Editing a nanobody against the MbtH protein

A tryptophan on a helix is the most distinctive residue of this site on MbtH, a small protein from Betaproteobacteria. Beside it lie a short strand and a stretch carrying methionine, proline and isoleucine. The binder was a nanobody of 121 residues. Every structure and every effect on binding described here came from computation, and none was measured in an experiment.

Target sequence: MSNLFDLPDGEFMVLRNQQGSHSLWPCAIAVPAGWSVAHGPAPRQDCTRYIETIWRDMRPEHIAA

Starting nanobody: DVQLVESGGGLVQPGGSLRLSCAASGFTSSLDKMGWFRQAPGKEREFIGSIRLSDGETFYAVSEKGRFTISRDNSKNTLYLQMNSLRPEDTAVYYCAAASLTRSLTITFYWGQGTLVTVSS

Modelled complex:
Amino acid sequence: MSNLFDLPDGEFMVLRNQQGSHSLWPCAIAVPAGWSVAHGPAPRQDCTRYIETIWRDMRPEHIAA
Amino acid sequence: DVQLVESGGGLVQPGGSLRLSCAASGFTSSLDKMGWFRQAPGKEREFIGSIRLSDGETFYAVSEKGRFTISRDNSKNTLYLQMNSLRPEDTAVYYCAAASLTRSLTITFYWGQGTLVTVSS
């Protein structure tokens, strides 16, 4: 059974919480409590690049709202 | 499930030195990076530098290069910030941070509660 996160043709977003955590998230799944949309909706590759930029930078403006 | 506790803050005179410690506990084997941030009164939180836990590679914000040194003990559970030639503008709450990145592209950040450093004559 395929994981929704492995399907490349769906629409995705990047979620962020108050601690600055970020997560790739399929748009088909409801946003969990405590999280808000930081980027997207967009193709998976765009959301992946956004997360990789955050990871590389490790800077306050990407972590704290 | 990772807890970070900073210590070593206090009052120091200009030109002095101070070493901060950050003890990490809990599920620490999942961590990929640790680092230091600070927040001066009325200012936004500022990145100081970080260390990659797999190989010890350090990265510093350009403005702090030369005065501050990040290191860790061999257990990788304690992070240090050595601060030299301190100035009044270094007065801030200093925060330890840790981060992991999962294969499902989740970045998780953990923060300590901070330790106050005051540089005053």
């Amino acid at each position: 059974m395929s994981n929704l996160f492995d399907l490349p043709d769906g629409e995705f977003m990047v979620l962020r919480n108050q601690q600055g955590s970020h997560s790739l998230w399929p748009c088909a799944i409801a946003v969990p409590a405590g999280w808000s949309v930081a980027h997207g909706p967009a193709p998976r590759q765009d959301c992946t690049r956004y997360i990789e930029t955050i990871w590389r930078d490790m800077r306050p403006e990407h972590i704290a709202a | 499930d990772v807890q970070l506790v900073e210590s070593g803050g206090g009052l120091v005179q200009p030109g002095g030195s101070l070493r901060l410690s950050c003890a990490a506990s809990g599920f620490t084997s999942s961590l990929d990076k640790m680092g230091w941030f600070r927040q001066a009164p009325g200012k936004e939180r500022e990145f100081i530098g970080s260390i990659r836990l797999s190989d010890g590679e350090t990265f510093y914000a350009v403005s702090e290069k030369g005065r501050f040194t990040i290191s860790r003990d061999n257990s990788k559970n304690t992070l240090y910030l050595q601060m030299n030639s301190l100035r009044p503008e270094d007065t801030a709450v200093y925060y330890c941070a840790a981060a992991s990145l999962t294969r499902s592209l989740t970045i998780t950040f953990y923060w300590g509660q901070g330790t106050l450093v005051t540089v005053s004559s």

Residues are numbered sequentially along each chain, not by an antibody scheme. In the starting model, the target's tryptophan, W55, was surrounded by the binder's D32 and K33 from CDR1 and A99, L101 and I107 from CDR3. CDR3 also ran along the target strand, where binder L105, I107 and F109 used their backbones to hydrogen-bond with target L24, H22 and S21, respectively. The binder's framework residues F37 and W111 rested against target I63. Each mutant was made from the working design, meaning the best one up to that point, and compared with it.

The A99→G + I107→L mutant was predicted to bind the target worse than the starting nanobody. Binder A99 had rested on target W55, while binder I107 had fitted among target H22, I51, I54 and W55. The edits removed a methyl group from one position and moved the branch point of the other. No reliable bound arrangement emerged, so the loss could not be traced to a contact, and the starting sequence remained the working design.

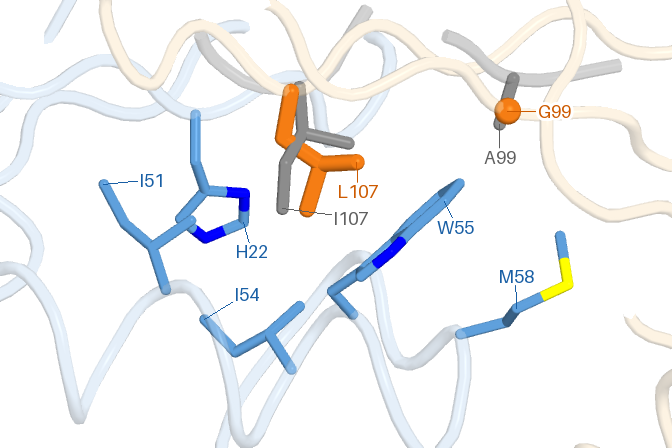
Binder edits A99→G + I107→L are shown with target H22, I51, I54, W55 and M58, with old side chains in gray, new ones in orange and target residues in blue. These views use one predicted model apiece and draw its polar contacts as dashes; the text counts only contacts that most of the models share.

According to the prediction, L101→R + I107→L bound far worse than the working design. Both binder positions had touched target W55, and arginine brought a charge to a previously hydrophobic contact. The model could not place this mutant with confidence, which left the cause open, and it was dropped.

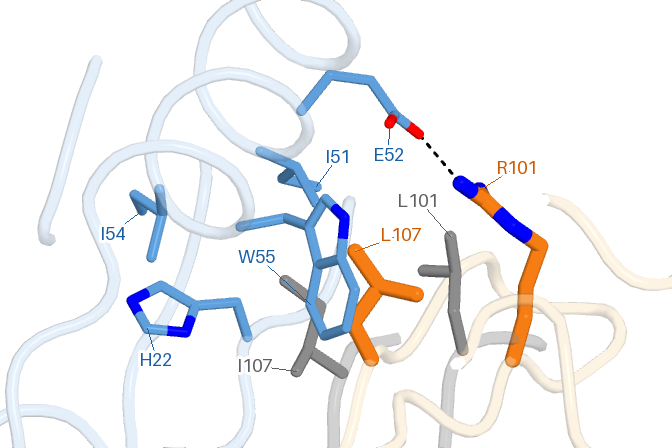
Binder edits L101→R + I107→L are shown beside target H22, I51, E52, I54 and W55.

The A97→M + A99→G mutant was classed by the calculation as affinity-enhancing. At the base of CDR3, A97 had made no lasting contact, whereas the longer methionine reached target M58. Glycine at binder position 99 only grazed target W55, and binder F109 now lay against that ring. Binder F37 lost its packing with target P60, as did binder T106 with target S23. The new hydrophobic contacts plausibly outweighed those losses, though neither edit was tested alone. Both entered the working design.

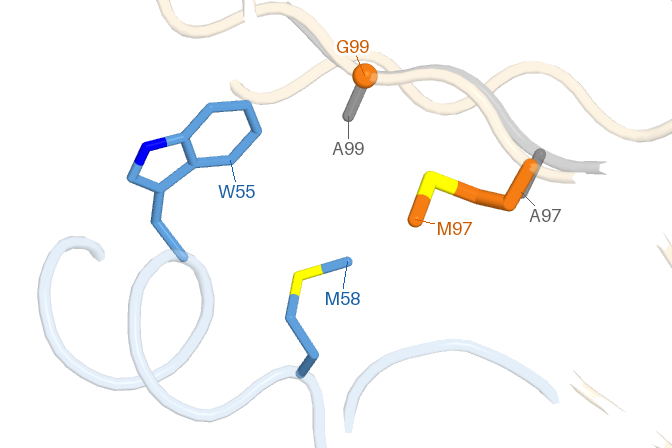
Binder edits A97→M + A99→G are shown with target W55 and M58.

On this new background, L101→R + I107→L had a favorable computed effect on binding. Binder R101 still lay on target W55, as arginine's long chain and flat charged end can do on an aromatic ring. Binder L107 kept the isoleucine's neighbors and its backbone bond to target H22. The gains came in the framework, where F37 and F47 met target P60 and W111 met target A64, although binder L105 slipped off target L24. The same pair had fared badly before, so its value evidently depended on binder positions 97 and 99, perhaps through the way CDR3 was seated. Both edits were carried forward.

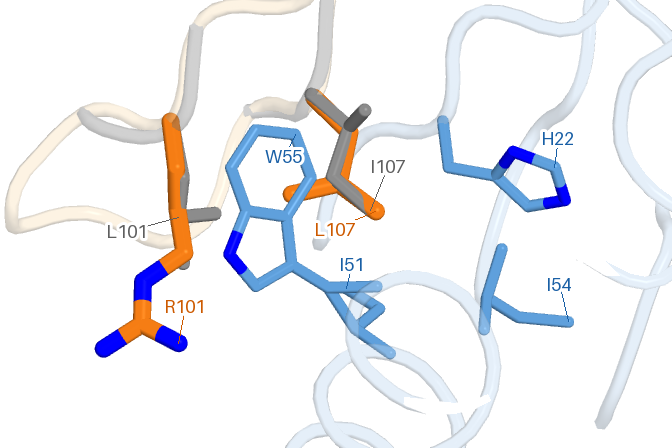
Binder edits L101→R + I107→L are shown among target H22, I51, I54 and W55.

Given M97→L + R101→N + L107→N, the nanobody was expected to fall far short of the working design. The edits shortened the binder's side chains facing target M58 and W55 and put a polar amide where leucine had nestled against target I51 and I54. Burying an amide without hydrogen-bond partners is usually costly, but no dependable complex was obtained to show which edit mattered. None was kept.

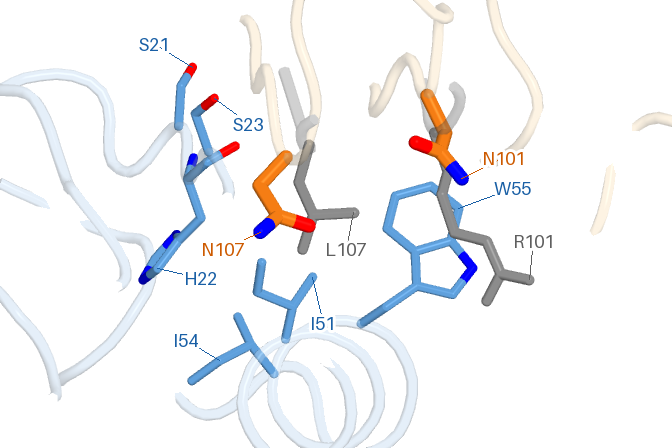
Binder edits L107→N and R101→N are shown with target S21, H22, S23, I51, I54 and W55, with the mutant laid onto the earlier design's pose.

The edits G99→N + R101→G + T106→I made the nanobody bind far worse in the model. They added bulk at binder position 99 next to target W55, removed the arginine lying on that ring, and took away the hydroxyl of binder T106, which had hydrogen-bonded to target S23. Any of these could have hurt, and the mutant had no trustworthy placement to examine. The working design stayed as it was.

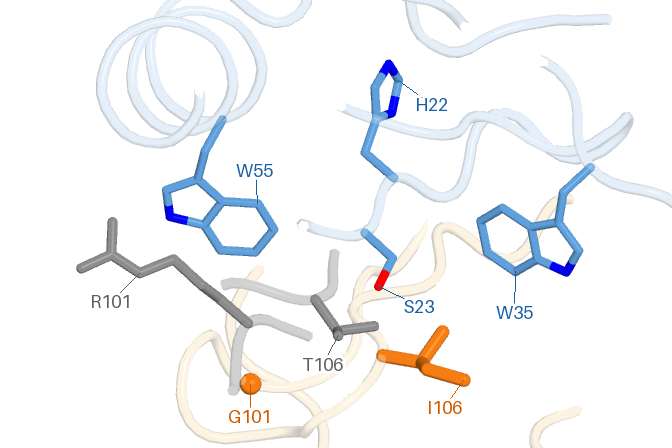
Binder edits T106→I and R101→G are shown near target H22, S23, W35 and W55, with the mutant superimposed on the earlier design's pose.

The S100→R + T102→Y + L105→M mutant, according to the prediction, bound better than the working design. Binder L105 had been leaning on target T48 and I51 in the helix. Methionine instead lay against target L24 and paired with its backbone. Next door, binder S104 settled against target T48 and E52 and hydrogen-bonded to E52, while binder T106 lost its hydrogen bond to target S23. Binder position 100 still only brushed target W55, and position 102 still had no stable contact. The visible gains thus centered on binder residues 104 and 105, though the other edits may have helped shape the loop. All three were adopted.

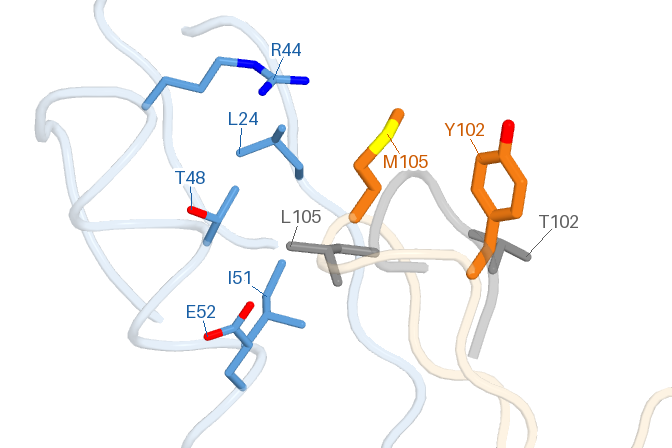
Binder edits L105→M and T102→Y are shown with target L24, R44, T48, I51 and E52.

The M97→A + F109→M mutant was predicted to be strongly affinity-reducing. The ring of binder F109 had spanned target G20, W55, M58 and I63, linking the strand, the helix and the stretch beyond it, and binder M97 had also touched M58. Trimming both probably left this hydrophobic patch poorly filled, although the model gave no firm structure to confirm it. The edits were discarded.

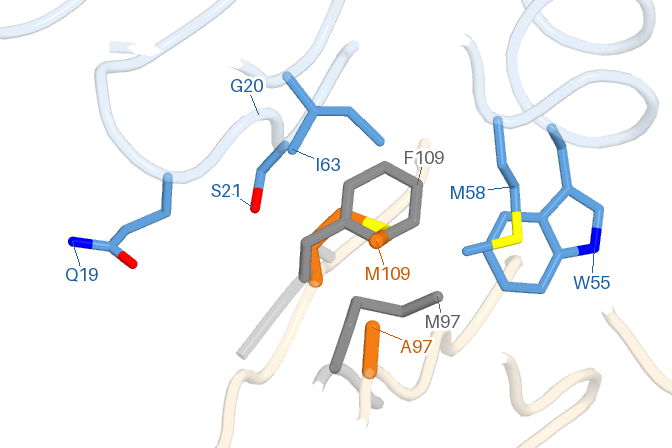
Binder edits M97→A + F109→M are shown with target Q19, G20, S21, W55, M58 and I63.

For T106→V + T108→A + F109→M, the computed effect on binding was very unfavorable. The nanobody sat differently on the target. Binder M109 took on much of the role of L107, bonding to the backbone of target H22 and touching I54 and W55. Binder V106 moved from target S23 to I51, E52 and W55, and binder A108 met S23 in its place. This looked like a slip of CDR3 along the strand, possibly because the phenylalanine no longer anchored it. The mutant was set aside.

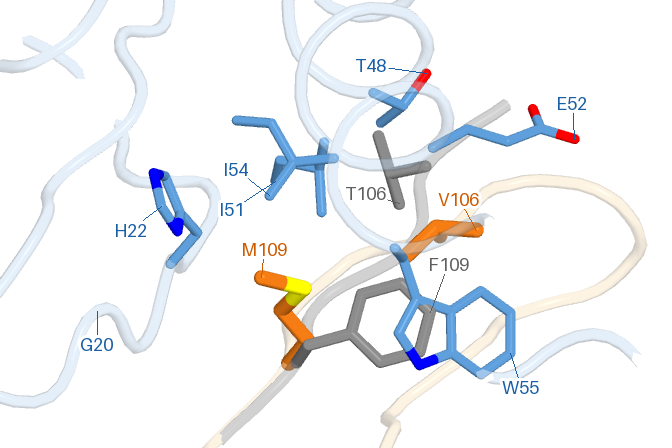
Binder edits F109→M and T106→V are shown with target G20, H22, T48, I51, E52, I54 and W55, with the old binder laid onto the new pose.

With D32→E + M105→T + F109→I, the nanobody was expected to bind much less well than the working design. The edits lengthened the binder's acid beside target W55, shortened its side chain on target L24, and replaced its ring at 109 with a smaller branched group. No convincing complex resulted. The outcome fitted a need for phenylalanine at 109 without isolating it, and nothing was carried forward.

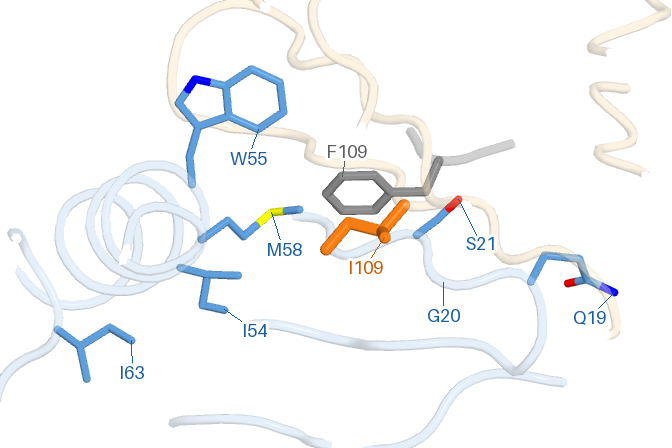
Binder edit F109→I is shown among target Q19, G20, S21, I54, W55, M58 and I63.

The pair K33→L + T106→L made predicted binding far worse. Binder K33 had hydrogen-bonded to the backbone of target W55 while lying along W55 and M58. Leucine, whose side chain cannot donate such a bond, kept only the W55 packing. The binding arrangement changed, with binder L106 leaving target S23 for I51, E52 and W55 and forming a backbone bond to E52. Those new contacts apparently did not make up for the old arrangement, and the working design was retained.

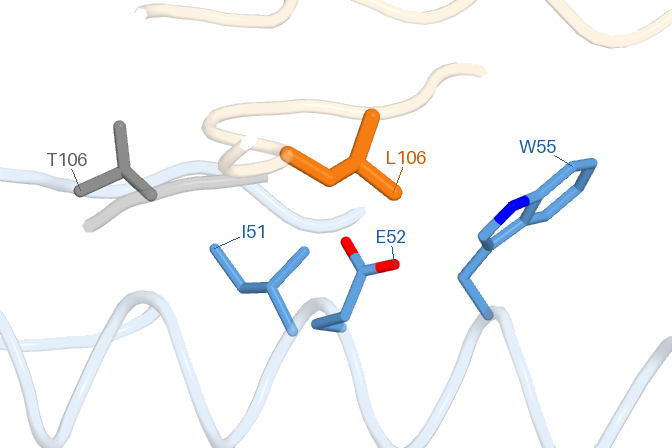
Binder edit T106→L is shown with target I51, E52 and W55, with the old binder superimposed on the new pose.

According to the prediction, S104→Y + M105→D bound far worse than the working design. Binder D105 preserved both the backbone bond and the packing with target L24. Tyrosine at binder position 104, however, lost the serine's hydrogen bond to target E52 and only skimmed T48, I51 and E52. The contacts suggested that the large ring could not sit as close to the helix, though the new charge might also have contributed. Neither edit was kept.

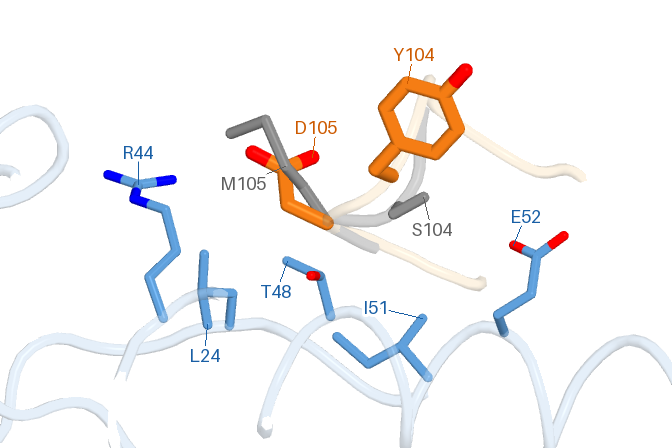
Binder edits S104→Y + M105→D are shown with target L24, R44, T48, I51 and E52.

The calculation classed D32→P + R101→F as sharply affinity-reducing. Binder P32 still touched target W55, and binder F101 spread over target I51, E52 and W55. Binder M105 gained target T48, and binder T106 recovered its bond to target S23. Against that, binder S104 lost target T48 and its hydrogen bond to E52, and binder F37 lost target M58. The phenylalanine may have crowded the serine off the helix, or proline may have strained CDR1. The mutant was not retained.

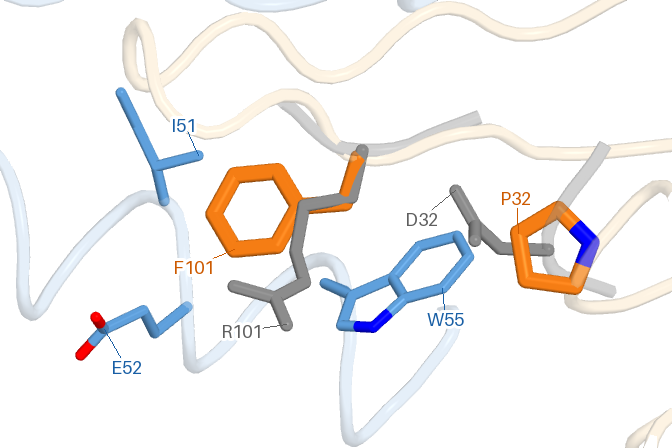
Binder edits D32→P + R101→F are shown beside target I51, E52 and W55.

For K33→H + G99→F, the modelled effect on binding was highly unfavorable. Histidine lacked the reach of the binder lysine that had bonded to the backbone of target W55, and phenylalanine added a large ring where glycine had left room beside that tryptophan. Crowding was a reasonable guess, but the model found no reliable placement. The working design was unchanged.

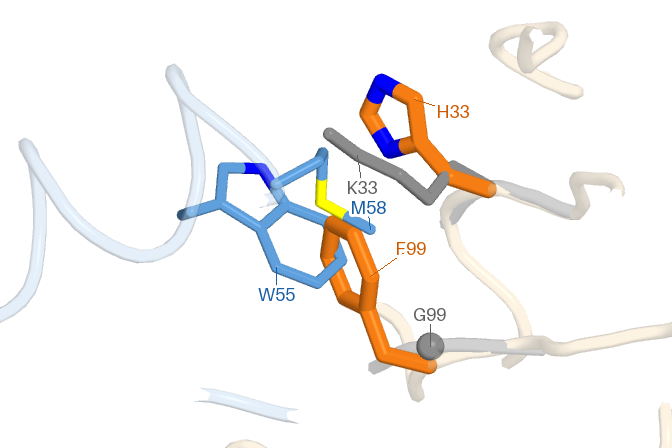
Binder edits K33→H + G99→F are shown with target W55 and M58, with the mutant laid onto the earlier design's pose.

Given R100→I + M105→D, the mutant was expected to roughly equal the working design in binding. Binder position 100 remained at the fringe of target W55. Binder D105 held the backbone bond and packing with target L24 and added a salt bridge to target R44, whose benefit may have been offset by the cost of stripping water from the charges. This tolerance of aspartate pointed to S104→Y as the likelier problem in the earlier pair. With no clear gain, the edits were not adopted.

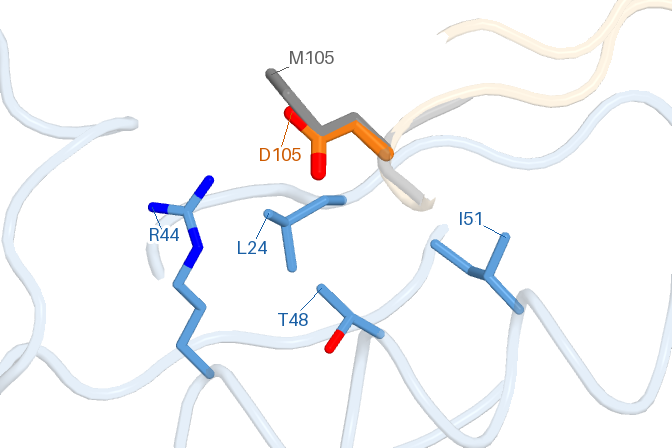
Binder edit M105→D is shown with target L24, R44, T48 and I51.

The edits R100→F + T108→P + F109→W made the nanobody bind far worse in the prediction. Binder R100 and T108 had made only glancing contact with the target, but proline could have distorted the backbone running along the target strand. Tryptophan could also have been too large for the space that binder F109 filled. No confident structure separated these possibilities, and the mutant was dropped.

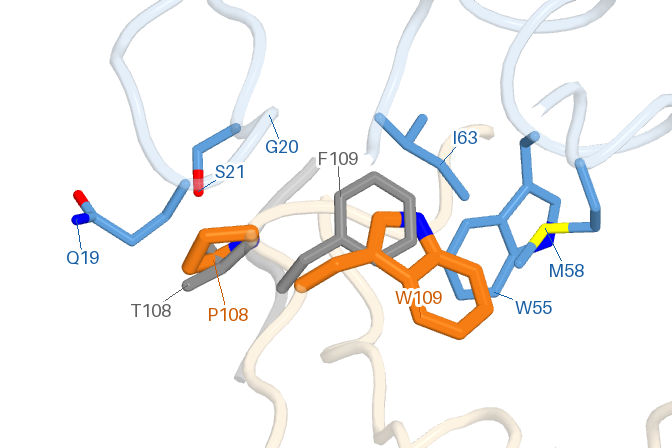
Binder edits F109→W and T108→P are shown with target Q19, G20, S21, W55, M58 and I63, with the mutant overlaid on the earlier design's pose.

The best design overall carried A97→M + A99→G + S100→R + L101→R + T102→Y + L105→M + I107→L. It was predicted to bind far better than the starting nanobody, and its interface was modelled with confidence.

Final nanobody: DVQLVESGGGLVQPGGSLRLSCAASGFTSSLDKMGWFRQAPGKEREFIGSIRLSDGETFYAVSEKGRFTISRDNSKNTLYLQMNSLRPEDTAVYYCMAGRRYRSMTLTFYWGQGTLVTVSS

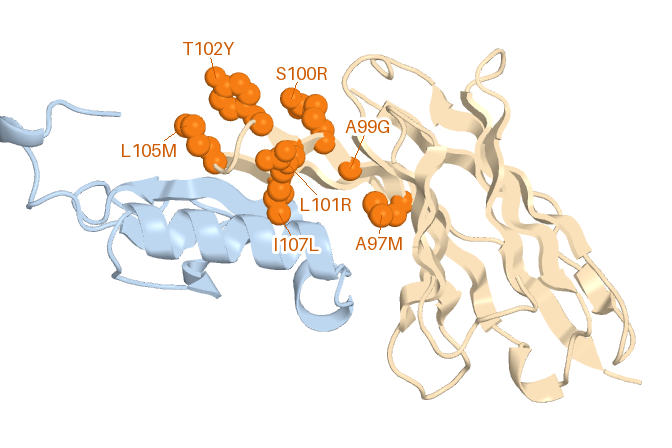
The whole final complex is shown with the target in pale blue, the binder in pale orange and the side chains that differ from the start as orange spheres.

Overall, the predictions favored a binder that enclosed target W55 while pairing CDR3 with the target strand. Around the tryptophan, that meant binder D32, a lysine at 33 to reach the target backbone, glycine at 99, arginine at 101 and an aliphatic side chain at 107. The R101 and L107 pair helped only once M97 and G99 were present. The hydrophobic stretch from target M58 to A64 was best covered by binder M97 and F109, backed by framework F37, F47 and W111. At the other end, the models favored a small hydrogen-bonding residue at binder 104, facing target E52, and backbone pairing between binder 105 and target L24, which both methionine and aspartate supplied. Binder position 100 appeared to accept arginine or isoleucine.

The predictions disfavored every mutant that replaced binder F109 or K33, put a side chain larger than alanine at 99, or made 106 hydrophobic, as well as those with a polar residue at 107 or a bulky one at 104. Those edits always came with others, so they are best treated as likely risks and not as individually proven ones.